Side-chain edits in a minibinder against a DUF5615 domain-containing protein

A tryptophan in a helix near the target's C-terminus is the landmark of this site, and it leads into a loop rich in proline and aspartate. The target is a DUF5615 domain-containing protein from Halobacteria, and the binder is a three-helix design of 65 residues. All structures and binding outcomes described here are computed, not measured.

Target sequence: MEYRILVDENTSPRVAESLRGKGYAAEHVHDVLEEGVDDETIAATAREQGYTVLTHDSDFLDPEKRGSIPVVYYGDDTMDTYEIADRVDELITWIPDPRDLPPVTNLSEWK

Starting binder sequence: SSPYVRELIEKIFALRARYRRVRAAGEDEEEAFRLFREIMGLLRQLKAAMTGREFEAFLRRLGAA

Folding the sequences together gives this model.
Amino acid sequence: MEYRILVDENTSPRVAESLRGKGYAAEHVHDVLEEGVDDETIAATAREQGYTVLTHDSDFLDPEKRGSIPVVYYGDDTMDTYEIADRVDELITWIPDPRDLPPVTNLSEWK
Amino acid sequence: SSPYVRELIEKIFALRARYRRVRAAGEDEEEAFRLFREIMGLLRQLKAAMTGREFEAFLRRLGAA
């Protein structure tokens, strides 16, 4: 099974572009949903379409908000587009099947 | 491959099967994290017991299974 990555609205669309440049299926929320949709709609879309959500929004750490979707989170405001994409690439290299992601993955643990 | 490496591989697949059931149920995230950490620990031990090329080949096999 291959990863499908949904980059949330608080993360630059260039992260999705960089991930696609590495060969991954990645979309930014503004390319697949209307602007201003809430986190509940993002979570429902991810569940329905089989996305892994890449987010800077700590609200997605709440199990009630994310439900069953796998979340990849980063809290470090100083990471640029390339660093975020590189750490996601490393994560996927070690966990090649998206079904094996834990409910929350913190990119600070990946280099 | 050594008996040690074969044992590690067997444990990794067995734990992944259990982990997948717990993760899919979505009811016990603490157990899912515990199992995930155990699997990562075994992967680190496996990496130390083989060449980098062998480990990369194993990760591809793990993802294909």
């Amino acid at each position: 099974m291959e990863y499908r990555i949904l980059v949330d609205e608080n993360t630059s669309p260039r992260v999705a572009e960089s991930l696609r440049g590495k060969g991954y299926a990645a979309e930014h929320v503004h390319d697949v949903l209307e602007e201003g949709v809430d986190d509940e709609t993002i979570a429902a879309t991810a569940r329905e379409q089989g996305y892994t959500v890449l987010t800077h929004d700590s609200d997605f750490l709440d199990p009630e908000k994310r439900g069953s979707i796998p979340v990849v989170y980063y809290g470090d405001d100083t990471m640029d587009t390339y660093e975020i994409a590189d750490r996601v690439d490393e994560l996927i290299t070690w966990i090649p099947d998206p079904r094996d992601l834990p409910p929350v993955t913190n990119l600070s643990e990946w280099k | 491959s050594s008996p040690y490496v074969r044992e590690l591989i067997e444990k990794i697949f067995a734990l992944r099967a259990r982990y997948r059931r717990v993760r899919a149920a979505g009811e016990d995230e603490e157990e899912a994290f515990r199992l995930f950490r155990e699997i990562m620990g075994l992967l680190r031990q496996l990496k130390a017991a083989m060449t980098g090329r062998e480990f990369e080949a194993f990760l591809r096999r793990l993802g294909a299974a």

In the starting model, binder helix 1 meets the target loop and the adjoining D100 through R16, Y19, R20 and R23. On helix 2, E29 pairs with target R66, while F33 and F36 cover target I95 and P102 to V104. Binder L43, K47 and F55 gather around the tryptophan, target W94, and binder L59 rests on target T93. Each step edits the reference, meaning the best design so far, which is initially the starting binder.

Step 1. The R16E variant is thought to leave the binder far less able to bind the target. R16, on helix 1, lies against target D100 and forms a salt bridge with it, whereas the variant cannot be placed reliably. Glutamate probably turns an attraction into a repulsion between carboxylates. The reference keeps R16.

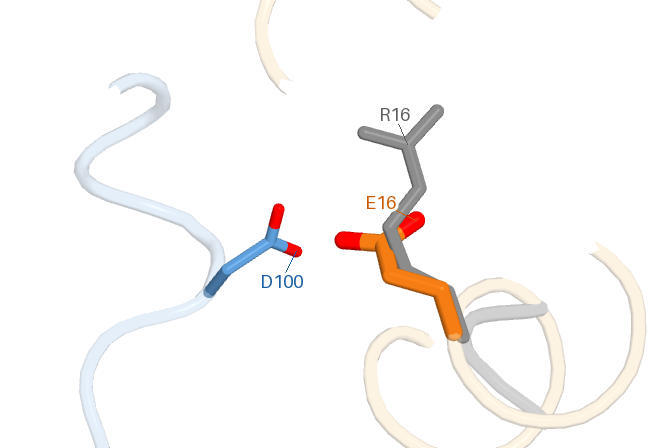
R16E laid onto the earlier design's pose beside target D100, with the old side chain gray, the new one orange and the target's residues blue. In every panel, a dashed line is a polar contact in that particular model; the text counts only contacts that most of the models share.

Step 2. With F36I, engagement with the target likely fades sharply. F36 extends from helix 2 onto target I95 and P102, and no dependable binding arrangement emerges with isoleucine. Both side chains are nonpolar, which suggests that this patch needs the reach and flat face of the ring. The edit is dropped.

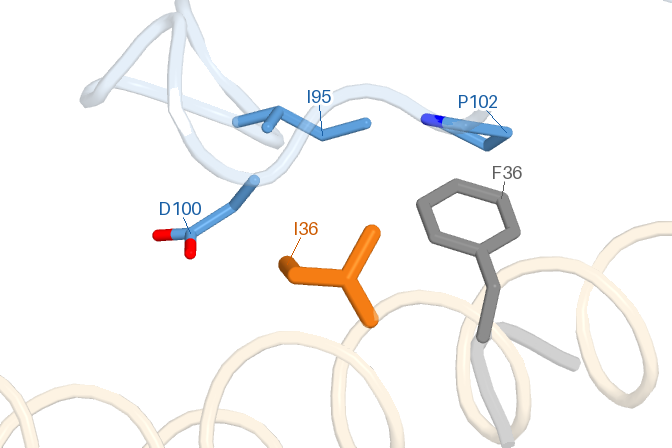
F36I with target I95, D100 and P102.

Step 3. All told, the F55W variant is predicted to bind more weakly. Either ring at this helix 3 position rests against target W94, and the variant adds a contact between binder L62 and target P96. These contacts do not explain the decline, although the larger indole may fit less comfortably. F55 stays.

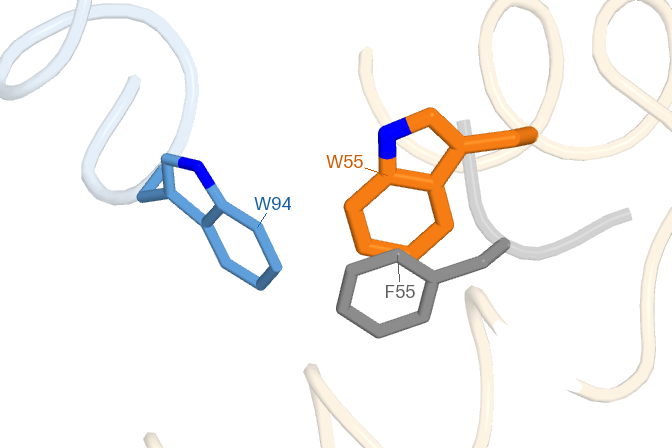
F55W beside target W94.

Step 4. As a result of R23D, predicted affinity decreases greatly. R23, on helix 1, donates a hydrogen bond to the backbone of target L101 and leans on P103, while aspartate only grazes R99, L101 and P103. Binder Y19 also loses its hydrogen bond to the target D100 backbone, and binder R20 settles against target R99. A short, negative side chain is probably a poor partner for backbone carbonyls. The reference is unchanged.

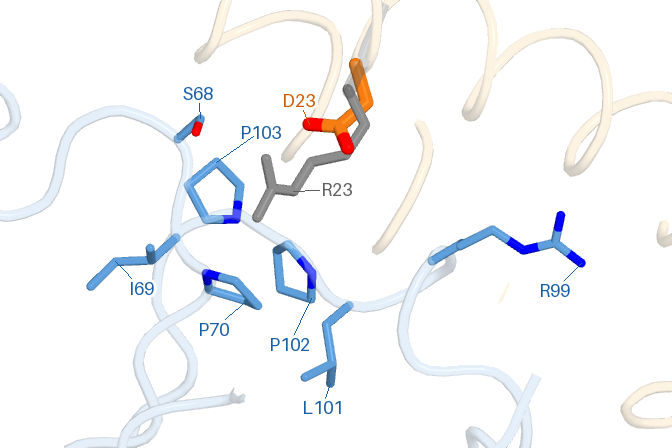
R23D among target residues including S68, R99, L101 and P103.

Step 5. L59Y, placed in the reference, shifts modelled binding very unfavorably. L59, on helix 3, sits against target T93, and the tyrosine variant has no trustworthy placement. A long, rigid ring with a polar tip may not fit the space that leucine fills. L59 is retained.

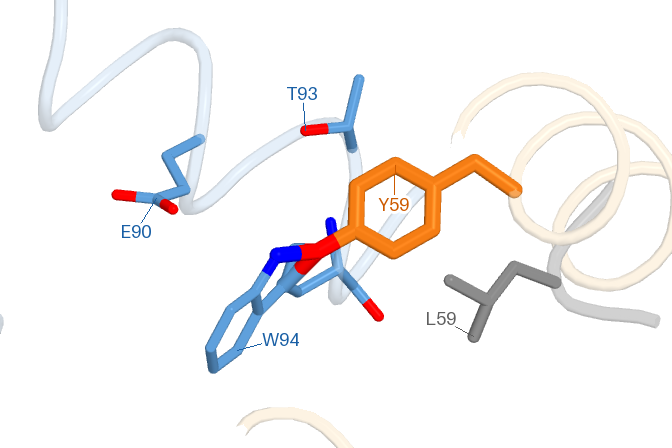
L59Y with target E90, T93 and W94.

Step 6. The E29M variant is expected to be less able to bind. Methionine preserves the contact of this helix 2 position with target P103 but gives up the salt bridge to target R66. The charge pair therefore seems to supply something that nonpolar contact alone does not. E29 remains.

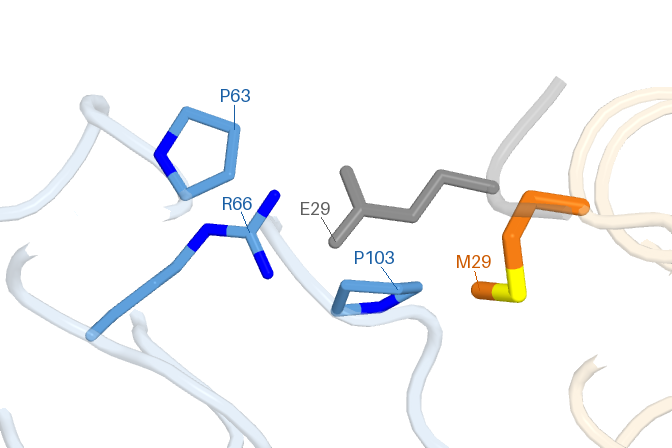
E29M with target P63, R66 and P103.

Step 7. With M40K, the binder's engagement likely intensifies. M40, on helix 2, only brushes target I95, whereas lysine lies against target W110. Binder R20 and A32 gain contacts with target R99 and P103, respectively, and binder Y19 loses its hydrogen bond to the target D100 backbone. The benefit may come from laying the hydrocarbon part of lysine against the indole, which extends the interface. This variant becomes the reference.

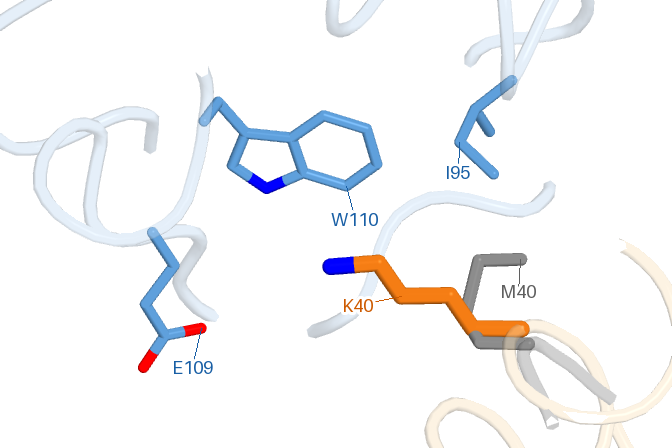
M40K with target I95, E109 and W110.

Step 8. Overall, the E29W variant is computed to bind far more weakly. The edit removes the glutamate that pairs with target R66 and touches P103, and no reliable complex is found. As with methionine, the charge is lost, and the bulk of tryptophan may account for the heavier penalty. The edit is discarded.

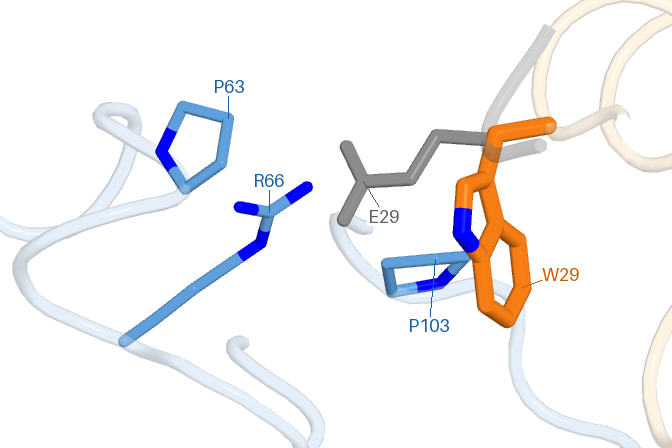
E29W with target P63, R66 and P103.

Step 9. Following F36R, predicted affinity falls steeply. The phenylalanine covers target I95 and P102, but the arginine variant finds no convincing position on the target. Burying a charge on this nonpolar patch is probably costly, and length alone does not appear to substitute for the ring. The reference keeps F36.

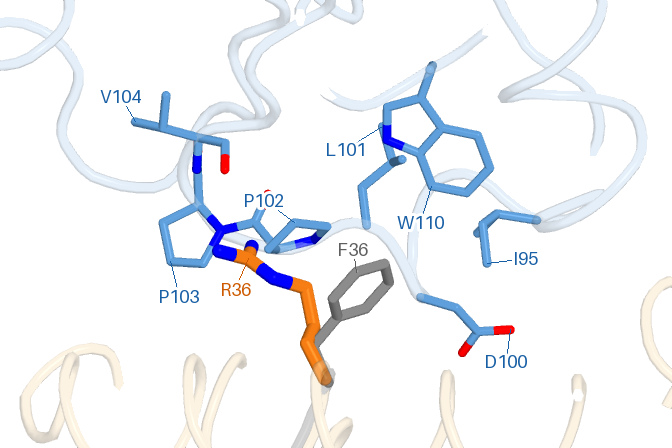
F36R laid onto the earlier design's pose, with target residues including I95, P102 and W110.

Step 10. Introduced into the reference, Y19R gives a large unfavorable shift in computed binding. Y19, on helix 1, rests on target D100 and L101 and hydrogen-bonds to the L101 backbone. The variant's placement is too uncertain to assign contacts. Another positive charge may be poorly tolerated among binder R16, R20 and R23. The edit is not carried forward.

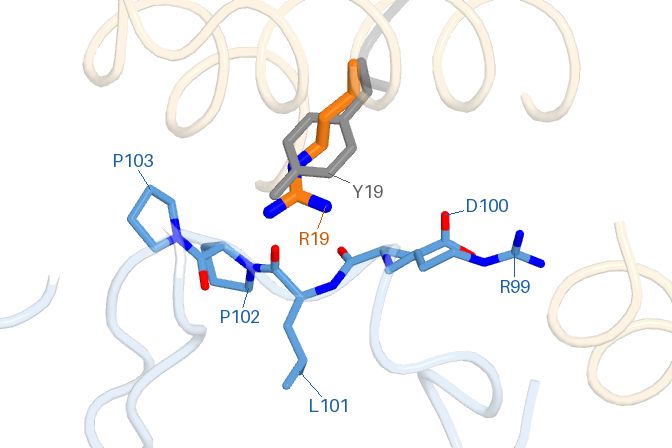
Y19R laid onto the earlier design's pose beside target R99 to P103.

Step 11. R44F is thought to leave the binder less able to bind. In the reference, R44 on helix 2 lies against target W94, and phenylalanine does the same, so the contacts leave the loss unexplained. Offering a tryptophan an aromatic neighbor is not automatically a gain. R44 stays.

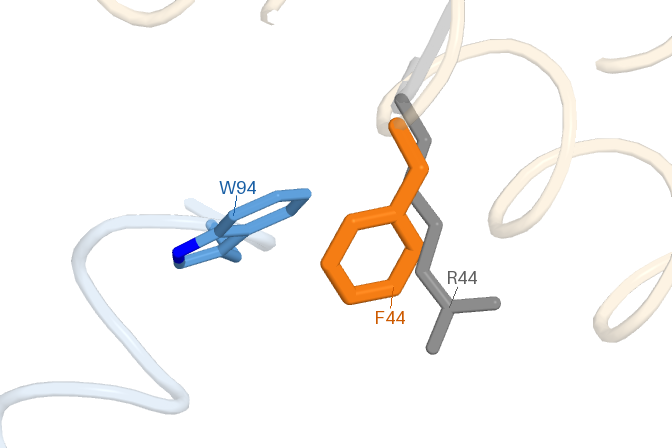
R44F beside target W94.

Step 12. The Y19L variant's engagement likely intensifies greatly. Leucine stays against target D100 but gives up both the packing and the hydrogen bond at L101, while binder R23 gains a hydrogen bond to the backbone of target P102. A compact, uncharged residue may let helix 1 settle better against the loop, outweighing the contacts that tyrosine makes. The variant, which also carries M40K, becomes the reference.

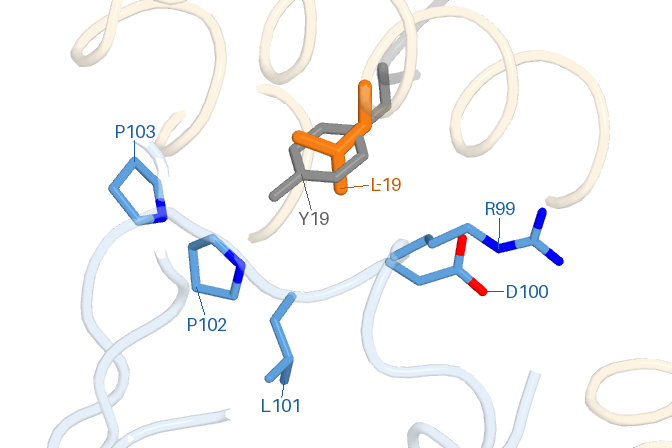
Y19L beside target R99 to P103.

Step 13. On balance, the L15A variant is predicted to bind about as well as the reference. Neither residue at this helix 1 position makes lasting contact with the target, which fits the outcome. A hydrogen bond that binder K40 now makes to the backbone of target E109 disappears in the variant without evident cost. The reference keeps L15.

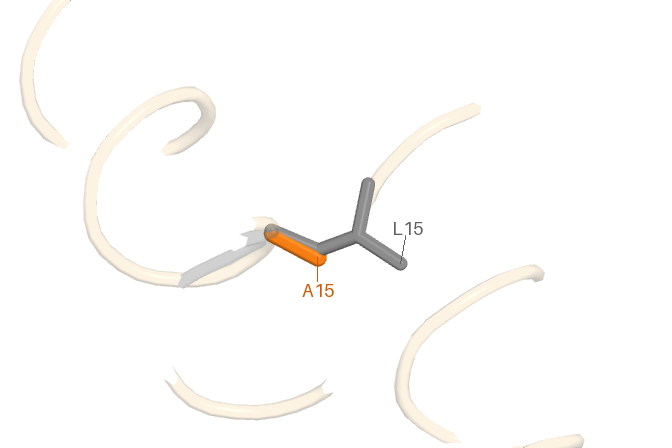
L15A, with no target residue close enough to be drawn.

Step 14. After K40L, predicted affinity essentially holds. Leucine still lies against target W110 but cannot hydrogen-bond to the E109 backbone, and binder F36 loses its own contact with W110. This suggests that position 40 contributes by touching the indole, with little need for a charge or hydrogen bond. With no clear gain, K40 stays.

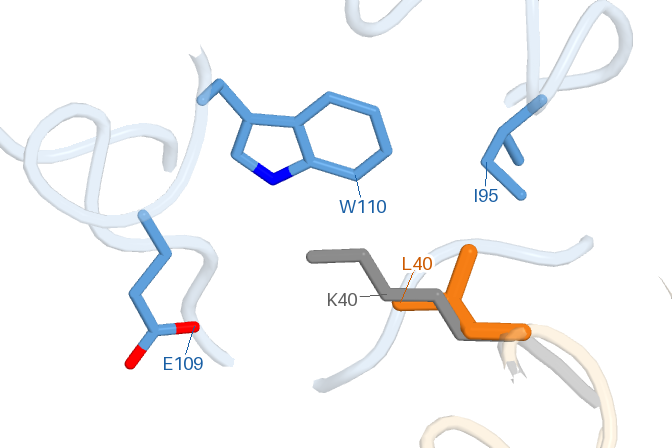
K40L with target I95, E109 and W110.

Step 15. R23Q, placed in the reference, leaves modelled binding about where it is. R23 here hydrogen-bonds to the backbone of target S68, L101 and P102 and leans on P103, whereas glutamine bonds to the backbone of R99 and L101. Set beside R23D, this implies that donating hydrogen bonds to the target backbone matters more than positive charge. R23 is retained.

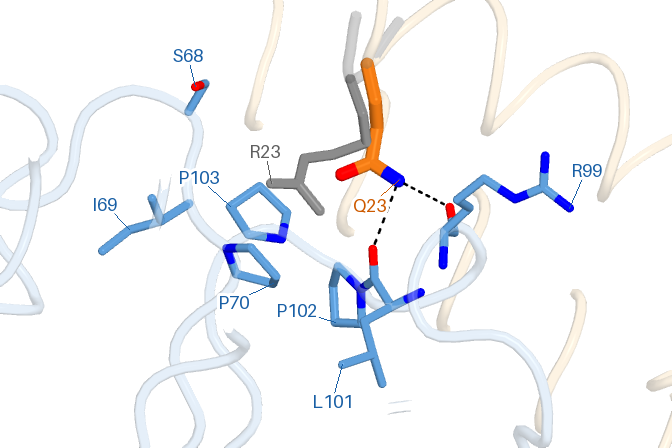
R23Q among target residues including S68, R99, L101 and P102.

Step 16. The V22I variant is expected to be about as able to bind as the reference. Neither side chain at this helix 1 position touches the target consistently. Binder R16 loses a salt bridge that it makes to target D97 in the reference, so that pairing appears dispensable. V22 remains.

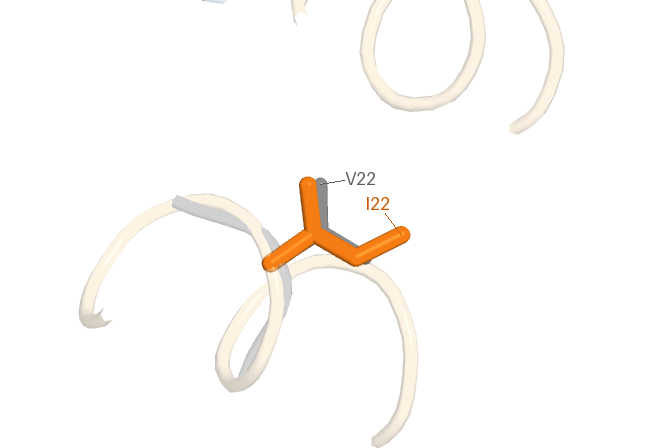
V22I, with no target residue close enough to be drawn.

The best design overall carries M40K and Y19L. It is predicted to bind far better than the starting binder, and its interface is modelled with confidence.

Final binder sequence: SSPYVRELIEKIFALRARLRRVRAAGEDEEEAFRLFREIKGLLRQLKAAMTGREFEAFLRRLGAA

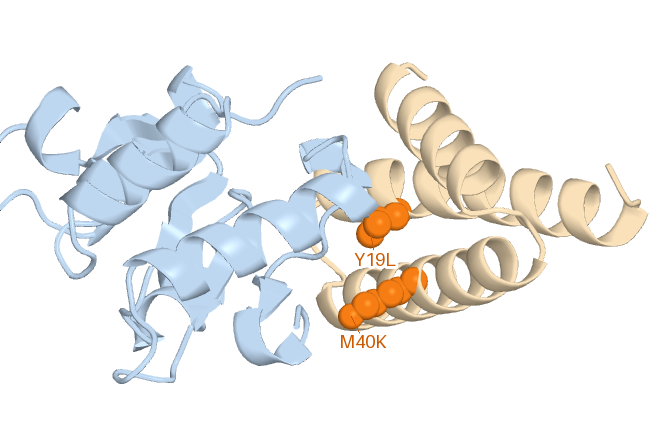
The whole final complex, with the target pale blue, the binder pale orange and the changed side chains, L19 and K40, as orange spheres.

On helix 1, the predictions favor arginine at 16 facing target D100. Binder R20 also pairs with target D97 and D100, although no edit tests it. Position 19 does best with a compact nonpolar leucine, and position 23 with a hydrogen-bond donor, arginine or glutamine, that reaches the target backbone. On helix 2, they favor glutamate at 29 for target R66, phenylalanine at 36 over target I95 and P102, and lysine or leucine at 40 against target W110. Around target T93 and W94, binder R44, F55 and L59 each fare better than the aromatic replacement tried. The predictions argue against acidic residues at 16 or 23, arginine at 19 or 36, isoleucine at 36, and nonpolar replacements for the charge at 29.